# A nanobody against a haloacid dehalogenase, swap by swap

The starting design is a 112-residue nanobody that sits against a haloacid dehalogenase from Chloroflexota, touching it with all three CDR loops and part of its framework. All structures and binding effects described here are predicted by computer, not measured.

Target sequence: MHKHKTAVFVKLIEDGKLPLRPGVKRLMKEVNDAGLLLGICTTSNEKAAQAVVNGLLSDIEFEFVLAGDIVSKKKPDPEIYNLALTKSGFSPEECIVIEDSRNGVLAARAAGLNIVATTNVYTASEDLSPANIIVTCLGDADGEKCELKKGGEGMDYEGVLHLSQLMDYFEPTK

Starting nanobody: EVQLVESGGGLVQAGGSLRLSCVASGIDLDLHVLAWYRQPPGNERDWVATIGLAATNYADSVKGRFTVSRDNAKNTLYLQMNSLEPEDTATYYCWDKDNRIWGQGTLVTVSS

A model of the two together, with the target as the first chain:
Amino acid sequence: MHKHKTAVFVKLIEDGKLPLRPGVKRLMKEVNDAGLLLGICTTSNEKAAQAVVNGLLSDIEFEFVLAGDIVSKKKPDPEIYNLALTKSGFSPEECIVIEDSRNGVLAARAAGLNIVATTNVYTASEDLSPANIIVTCLGDADGEKCELKKGGEGMDYEGVLHLSQLMDYFEPTK
Amino acid sequence: EVQLVESGGGLVQAGGSLRLSCVASGIDLDLHVLAWYRQPPGNERDWVATIGLAATNYADSVKGRFTVSRDNAKNTLYLQMNSLEPEDTATYYCWDKDNRIWGQGTLVTVSS
């Protein structure tokens, strides 16, 4: 019996800013529905992270929530992502990171992870090119649509970037 | 033309050591996330190790025996394999995660 597992690590919490980026919660639900591991890795302290989880994401199951104050070294140091790898037990090849900042992309890259970066008005001038895929957002069918900026060659998406497409893209066997 | 070429494979006795090389041409490996995979005879490719920019991760089956390193000046990824076991017999491939390309493979046979 073989069980392919994929872990998704999401950076969600930007210094108290709301609402969630388009498509983020949808992707989390897709991870939950697929029975795959979902974790949060955020620069916010534990109290702020839990407030967002309890307030906006109470219907989402997380394997862990890793807040920035539990690590001694902050992004771009990979410590928080190395901790996520240890807690998940997965290889870097089995993990997908959703990030939105250069420091977060550099941290995930230093840990050797697969990286999807989303842009926003606050990071629009940041160089996210170290990410494998760069999009404007993940997209929602009834909301803001995803526009591909870098990577994602061969993905057949229609403005909404789904978990299955990301898993297929990052599979090294083609 | 972009290529990754592995070398250093061969026949070795159990308990022995080998060092594999993966040399890139047509691309610069500096700052790339790189990995080693292996394909035992008649099986699928298995993950061996991934080297990120600051951290290296190993499959449990090779931890403590294998070491990944890179030499950016030589555009080369290395796999040092110590305390080899017959179960390590496989074709070894390097993978460039950033360019999504495979090397051609080098065969390692570990005899008992």

Residues are numbered sequentially along each chain, without an antibody numbering scheme.

The nanobody's CDR2 lies along a target helix at Arg109 and Ala110. Its Tyr37, Trp47 and Thr50 gather around the target's Pro92 and Glu93. From CDR3, Lys97 and Asp98 form salt bridges with the target's Glu93 and Arg109, while Trp95, Arg100 and the framework's Trp102 cover the target's Tyr169 and Pro172.

## CDR1 and the base of CDR2

Round 1 tries L31E+T50S, which scores far below the starting design. Before the swaps, the binder's Leu31 hydrogen-bonds through its backbone to the target's Arg109, and its Thr50 packs on Pro92 and hydrogen-bonds to Glu93. The variant has no reliable pose to inspect. Serine lacks threonine's methyl group and glutamate adds a charge, but either could be responsible.

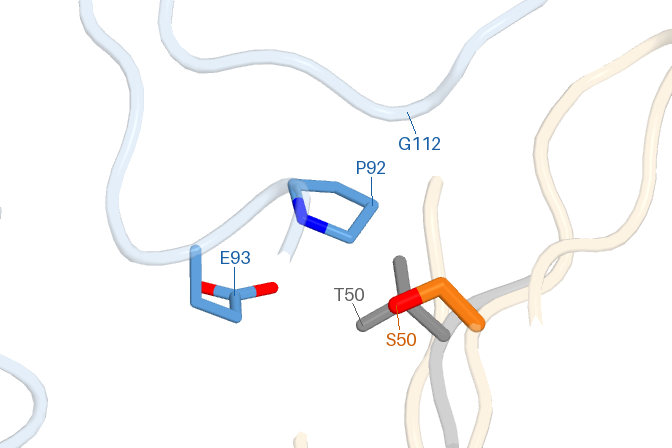
T50S beside the target's Pro92, Glu93 and Gly112, with the old side chain in gray, the new one in orange and target residues in blue. The close-ups each come from a single predicted structure, whose polar contacts are dashed; only those that persist from model to model count as bonds in the text.

In round 2, L29V scores above the starting design and becomes the best design so far. Neither leucine nor valine at this CDR1 position touches the target consistently, so the contacts do not explain the gain.

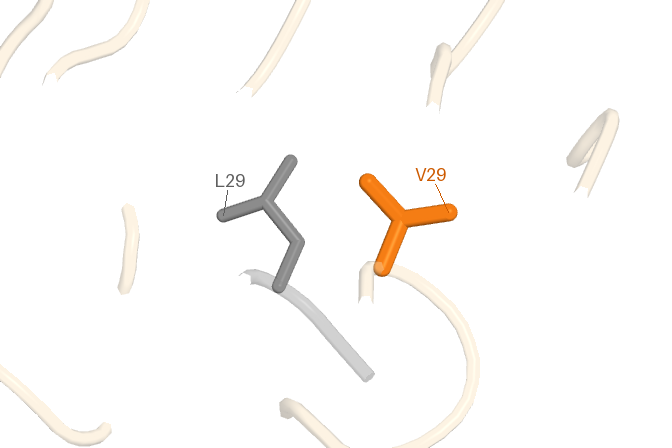
L29V, with no target residue near enough to draw.

L31Q, in round 3, scores about level with the best design so far and is not kept. Gln31 makes the same backbone hydrogen bond to the target's Arg109, which needs no particular side chain. The binder's Ala54 also picks up packing on Ala110, to no evident benefit.

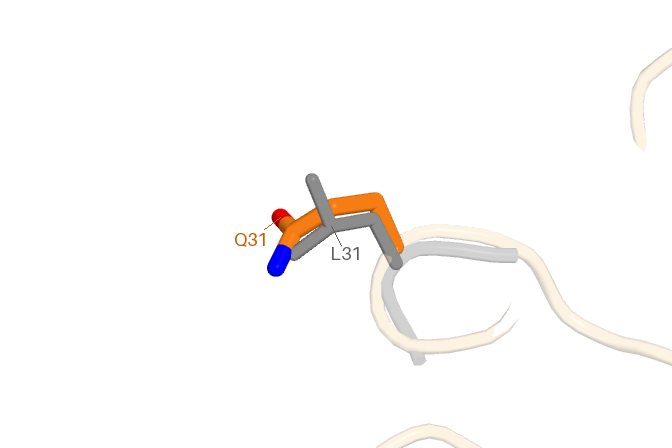
L31Q, with no target residue within drawing range.

Round 4 puts L31P at the same site and scores below the best design so far. The bond to Arg109 survives, and the binder's Trp102 gains packing on the target's Thr173, so the contacts offer no clear cause. Proline's rigid ring may constrain CDR1 in a way leucine and glutamine do not.

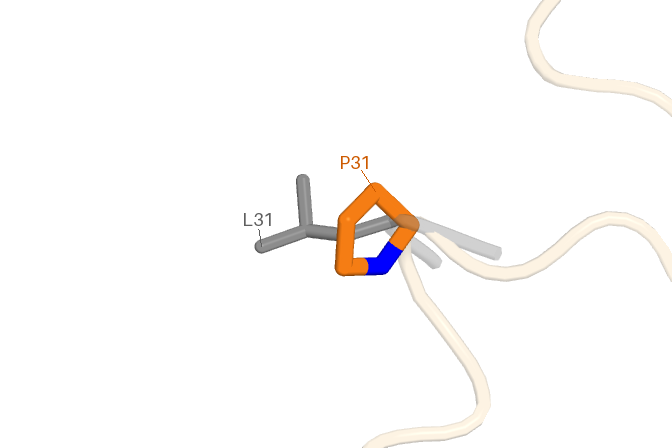
L31P, shown without target residues because none is close enough.

## The tips of CDR2 and CDR3

With L53A, round 5 lands below the best design so far. The binder's Leu53 packs on the target's Arg109 and makes a backbone-to-backbone hydrogen bond with Ala110, whereas Ala53 only packs on Ala110. Leucine's bulk, resting on the arginine, probably helps hold the loop where the backbones can pair.

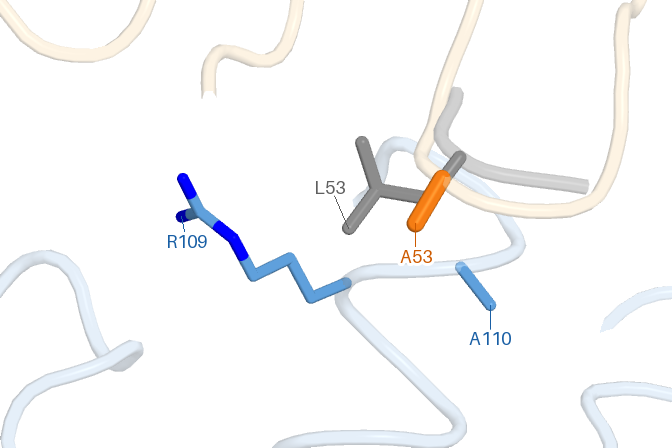
L53A next to the target's Arg109 and Ala110.

Round 6 brings R100W and scores far below the best design so far. Arg100 in CDR3 packs on the target's Tyr169 and hydrogen-bonds to its backbone, and with tryptophan the complex cannot be placed with confidence. A rigid ring system may be unable to copy arginine's flexible reach and hydrogen-bonding tip.

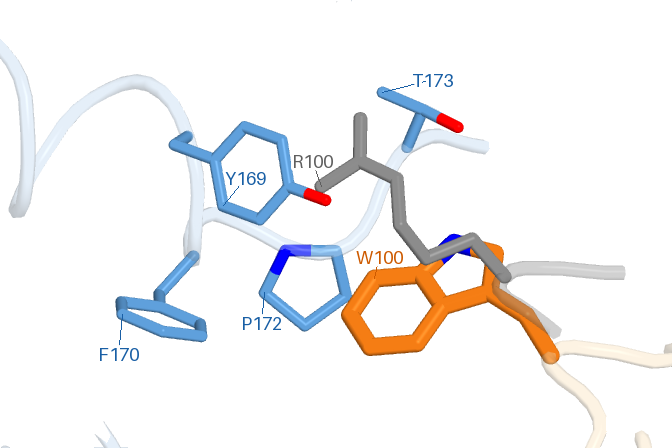
R100W among the target's Tyr169, Phe170, Pro172 and Thr173.

A55S scores above the best design so far in round 7 and is carried forward alongside L29V. The binder's Ala55 offers only a backbone hydrogen bond with the target's Ala110. Ser55 keeps it and adds bonds to Asn82 and to the backbone of Ala110, while neighboring Ala54 gains packing on Ala110. A small hydroxyl seems well suited here, reaching polar partners without crowding the loop.

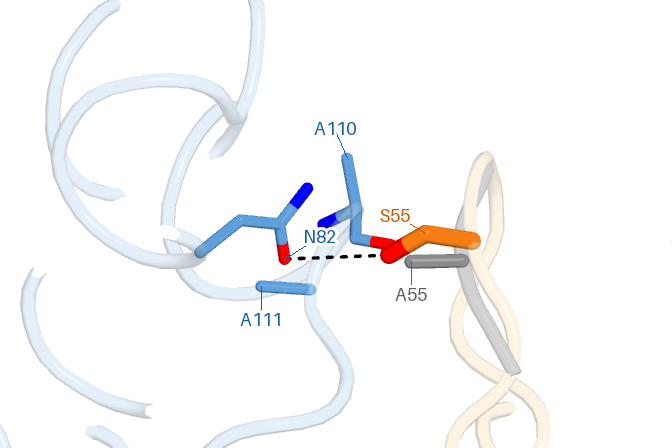
A55S with the target's Asn82, Ala110 and Ala111.

## Around the target's Glu93 and Ala110

Round 8 combines T50I+K97I and falls far below the best design so far. The binder's Thr50 hydrogen-bonds to the target's Glu93, and its Lys97 forms a salt bridge there, bonds to the backbone of Gly112 and packs on Asn114. No dependable pose emerges for the variant. Isoleucine can make none of those polar side-chain interactions, so the pair plausibly deprives the carboxylate of partners, though the two effects cannot be separated.

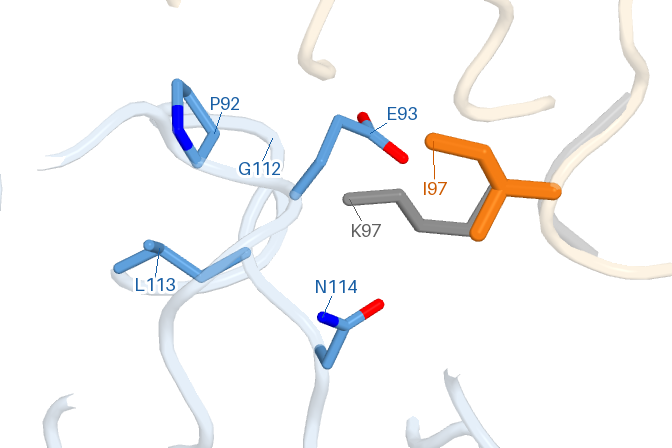
K97I, with the variant laid onto the earlier design's pose, near the target's Pro92, Glu93, Gly112 and Asn114.

In round 9, A54G scores roughly even with the best design so far, which stays in place. The binder's Gly54 gives up alanine's packing on the target's Pro78 and Ala110 but retains the backbone hydrogen bond with Ala110. The backbone appears to matter more here than the methyl group.

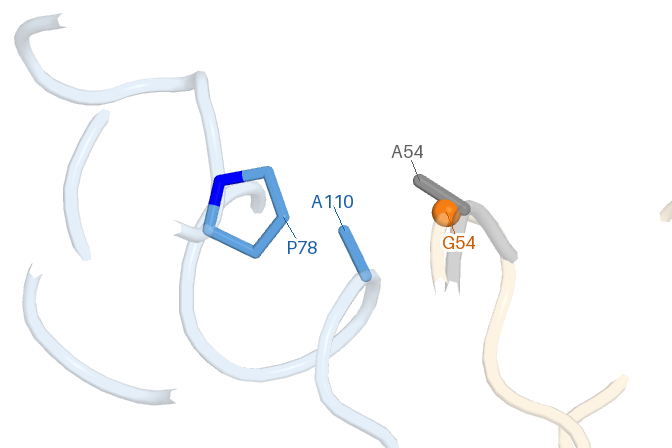
A54G beside the target's Pro78 and Ala110.

T50L+N57Y, round 10, scores below the best design so far. The binder's Asn57 only packs on the target's Pro92, while Tyr57 also packs on Leu85 and Ala111 and hydrogen-bonds to Asn82 and the Ala111 backbone. Leu50, however, packs against Glu93 where threonine hydrogen-bonded to it. Elsewhere, the binder's Tyr37 stops packing on Glu93, Ala54 leaves Pro78, and Ser55 loses its backbone pairing with Ala110. These losses may outweigh the new contacts, but neither swap can be blamed alone.

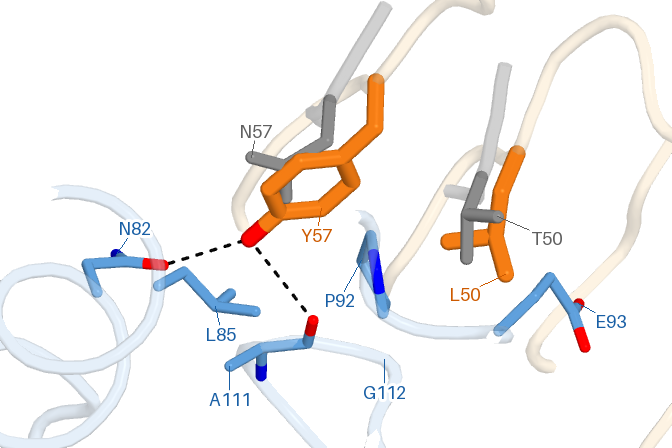
T50L+N57Y facing the target's Asn82, Leu85, Pro92, Glu93 and Ala111.

## The charged residues of CDR3

Round 11 tests R100S, and it scores far below the best design so far. The modelled pose is again unreliable. Serine is probably too short to reproduce the packing and hydrogen bond of Arg100 at the target's Tyr169. Since bulky tryptophan also fares badly, arginine's combination of length and polarity looks important.

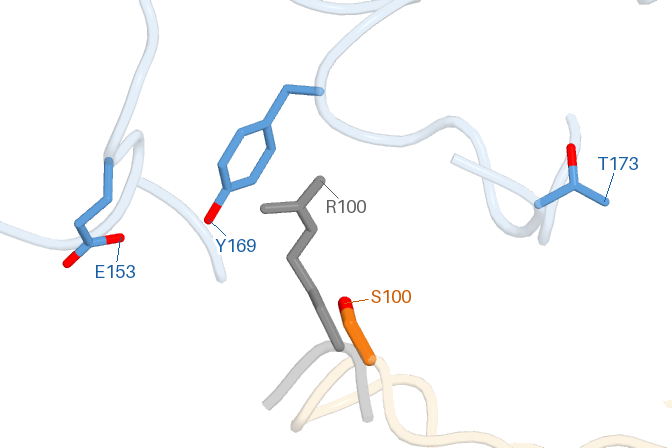
R100S near the target's Glu153, Tyr169 and Thr173.

In round 12, D98Y ends up far below the best design so far. The binder's Asp98 forms a salt bridge with the target's Arg109, and the tyrosine variant has no trustworthy placement. Losing the negative charge, adding a large ring, or both could account for this.

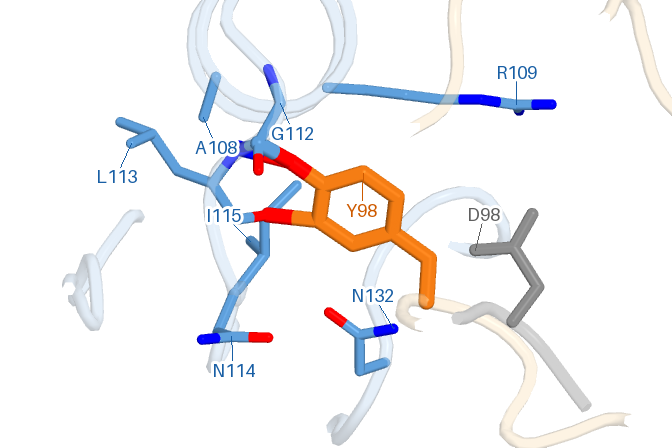
D98Y with target residues including Arg109, Gly112, Asn114 and Asn132.

## CDR1 and CDR2 along the target's helices

Round 13 repeats L53A, now with Ser55 present, and scores below the best design so far. Here the binder's Leu53 pairs its backbone with both Arg109 and Ala110 of the target and packs on Arg109. Ala53 trades all of that for packing on Ala110, and Ala54 loses its own packing there. The serine evidently does not make up for the missing leucine.

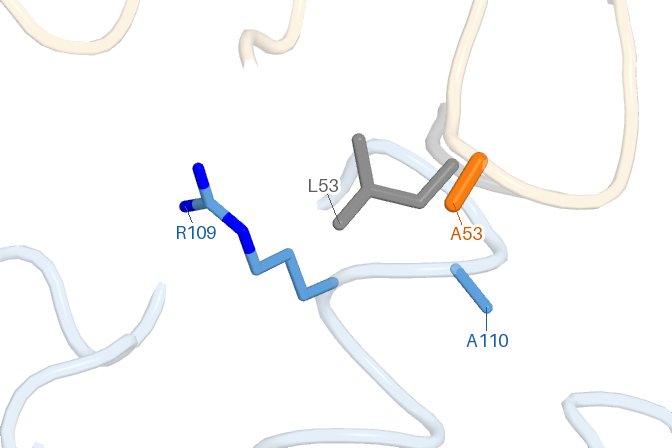
L53A in the Ser55 design, beside the target's Arg109 and Ala110.

D30S leaves round 14 about level with the best design so far and is not adopted. Neither Asp30 nor Ser30 in CDR1 makes a lasting target contact, consistent with this charge mattering little to the interface.

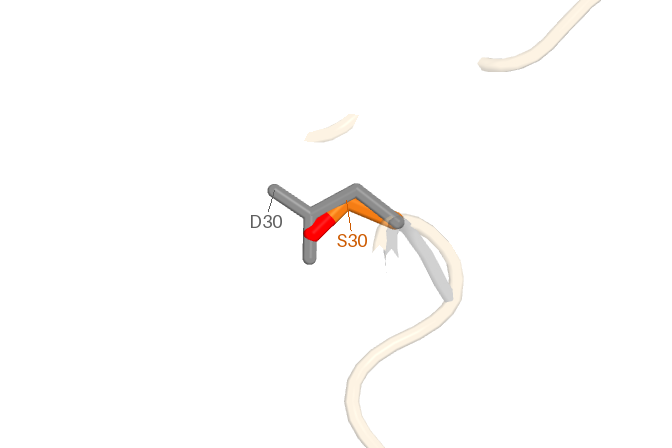
D30S, with no target residue close enough to appear.

Round 15 pairs L31Q+N57H and scores above the best design so far, so both swaps are kept. The binder's Gln31 preserves the backbone bond to Arg109. His57 keeps asparagine's packing on the target's Pro92, adds packing on Leu85, and hydrogen-bonds to Asn82 and the Ala111 backbone. Its compact, polar ring suits a patch that mixes nonpolar surface with hydrogen-bond partners. L31Q alone made little difference in an earlier design, so histidine is the likelier source of the gain. Tyr57 reached the same partners, but its pairing with Leu50 prevents a direct comparison.

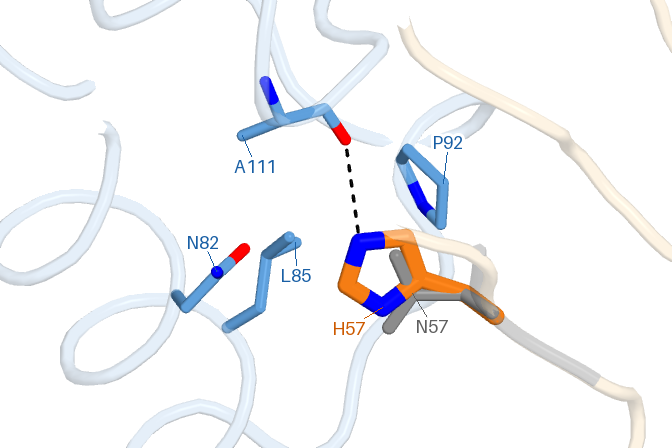
N57H against the target's Asn82, Leu85, Pro92 and Ala111.

For round 16, L53I+S55R scores far below the best design so far. The binder's Ile53 only packs on Ala110, losing leucine's backbone bonds and its packing on Arg109. Arg55 merely grazes the target's Asn82 and Ala110, where serine made hydrogen bonds. Ala54 also loses Pro78, and His57 loses Asn82 and Leu85. Isoleucine's branching near the backbone, arginine's size, or both may displace the loop.

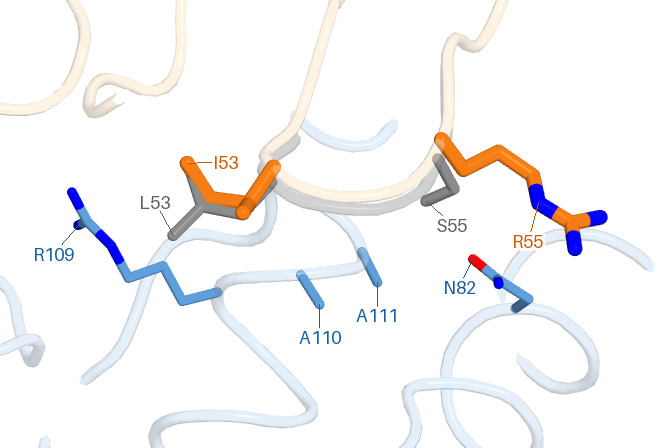
L53I+S55R by the target's Asn82, Arg109, Ala110 and Ala111.

G52F+L53K puts round 17 far below the best design so far. The binder's Gly52 only brushes the target from Arg109 to Gly112. Phe52 packs on Arg109 and Ala110, but Lys53 holds none of leucine's contacts. Although His57 gains packing on Asn82, the binder's Tyr37 and Thr50 lose their hydrogen bonds to Glu93, and Trp47 stops packing on it. The ring may wedge the surfaces apart, and lysine brings a like charge toward Arg109.

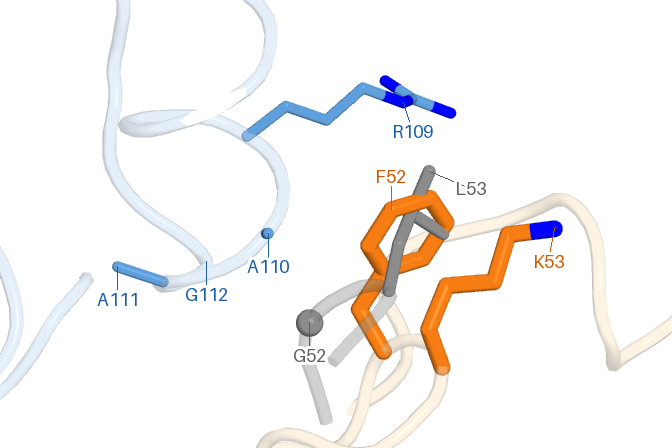
G52F+L53K along the target's Arg109, Ala110, Ala111 and Gly112.

Round 18, G52L+L53G, scores far below the best design so far. The binder's Leu52 packs on Arg109 and Ala110, while Gly53 makes no stable contact. Val33 loses its packing on the target's Gly112, Tyr37 its hydrogen bond to Glu93, and Trp47 its packing on Glu93. Bulk at position 52 again coincides with losses at Glu93, suggesting little room there, although both variants also remove Leu53.

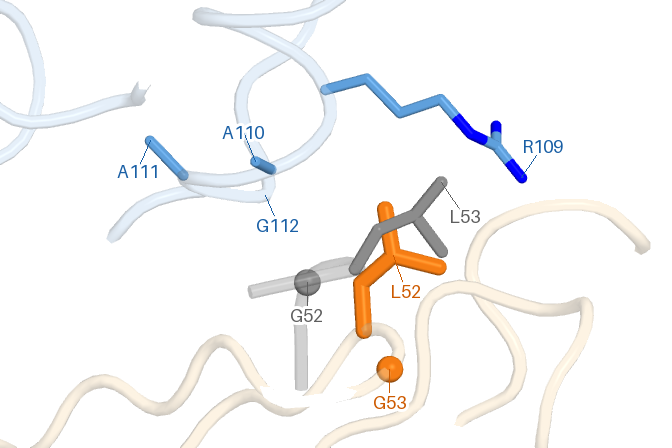
G52L+L53G at the target's Arg109, Ala110, Ala111 and Gly112.

## The whole interface

The best design overall comes from round 15 and carries L29V+L31Q+A55S+N57H. It scores far above the starting design, and its interface is predicted with confidence.

Final nanobody: EVQLVESGGGLVQAGGSLRLSCVASGIDVDQHVLAWYRQPPGNERDWVATIGLASTHYADSVKGRFTVSRDNAKNTLYLQMNSLEPEDTATYYCWDKDNRIWGQGTLVTVSS

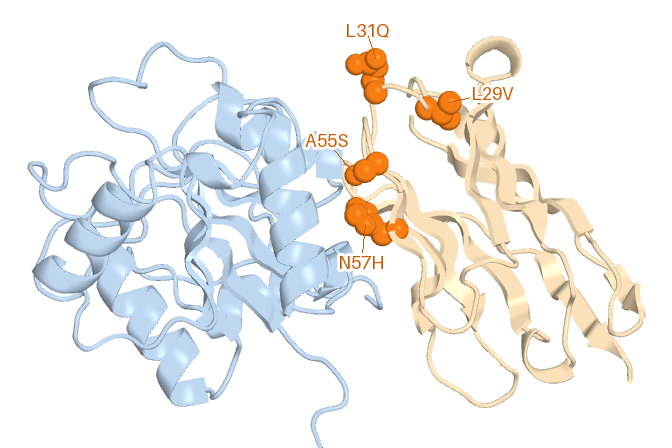
The final complex, with the target in pale blue, the binder in pale orange and side chains that differ from the start as orange spheres.

## What this target wants from a binder

The predictions favor a CDR2 whose backbone, at positions 53 to 55, pairs with the target's Arg109 and Ala110. That arrangement does best with leucine at 53, a small hydroxyl at 55 and, probably, histidine at 57 reaching Asn82, Leu85, Pro92 and Ala111. Position 54 accepts alanine or glycine.

They also favor keeping polar partners around the target's Glu93, namely the binder's Tyr37, Thr50 and Lys97, although the evidence for 50 and 97 comes only from paired swaps and Tyr37 is never varied. Single swaps support keeping Asp98 opposite the target's Arg109 and Arg100 against its Tyr169. In CDR1, valine is preferred to leucine at 29 for no visible reason, while 30 tolerates serine and 31 glutamine.

By these predictions, the things to avoid are proline at 31, alanine at 53, and replacing the charged residues of CDR3. Less certainly, so are bulky side chains at 52 or 55 and nonpolar ones at 50. New contacts are not expected to help when they cost the CDR2 backbone pairing or the hydrogen bonds to Glu93.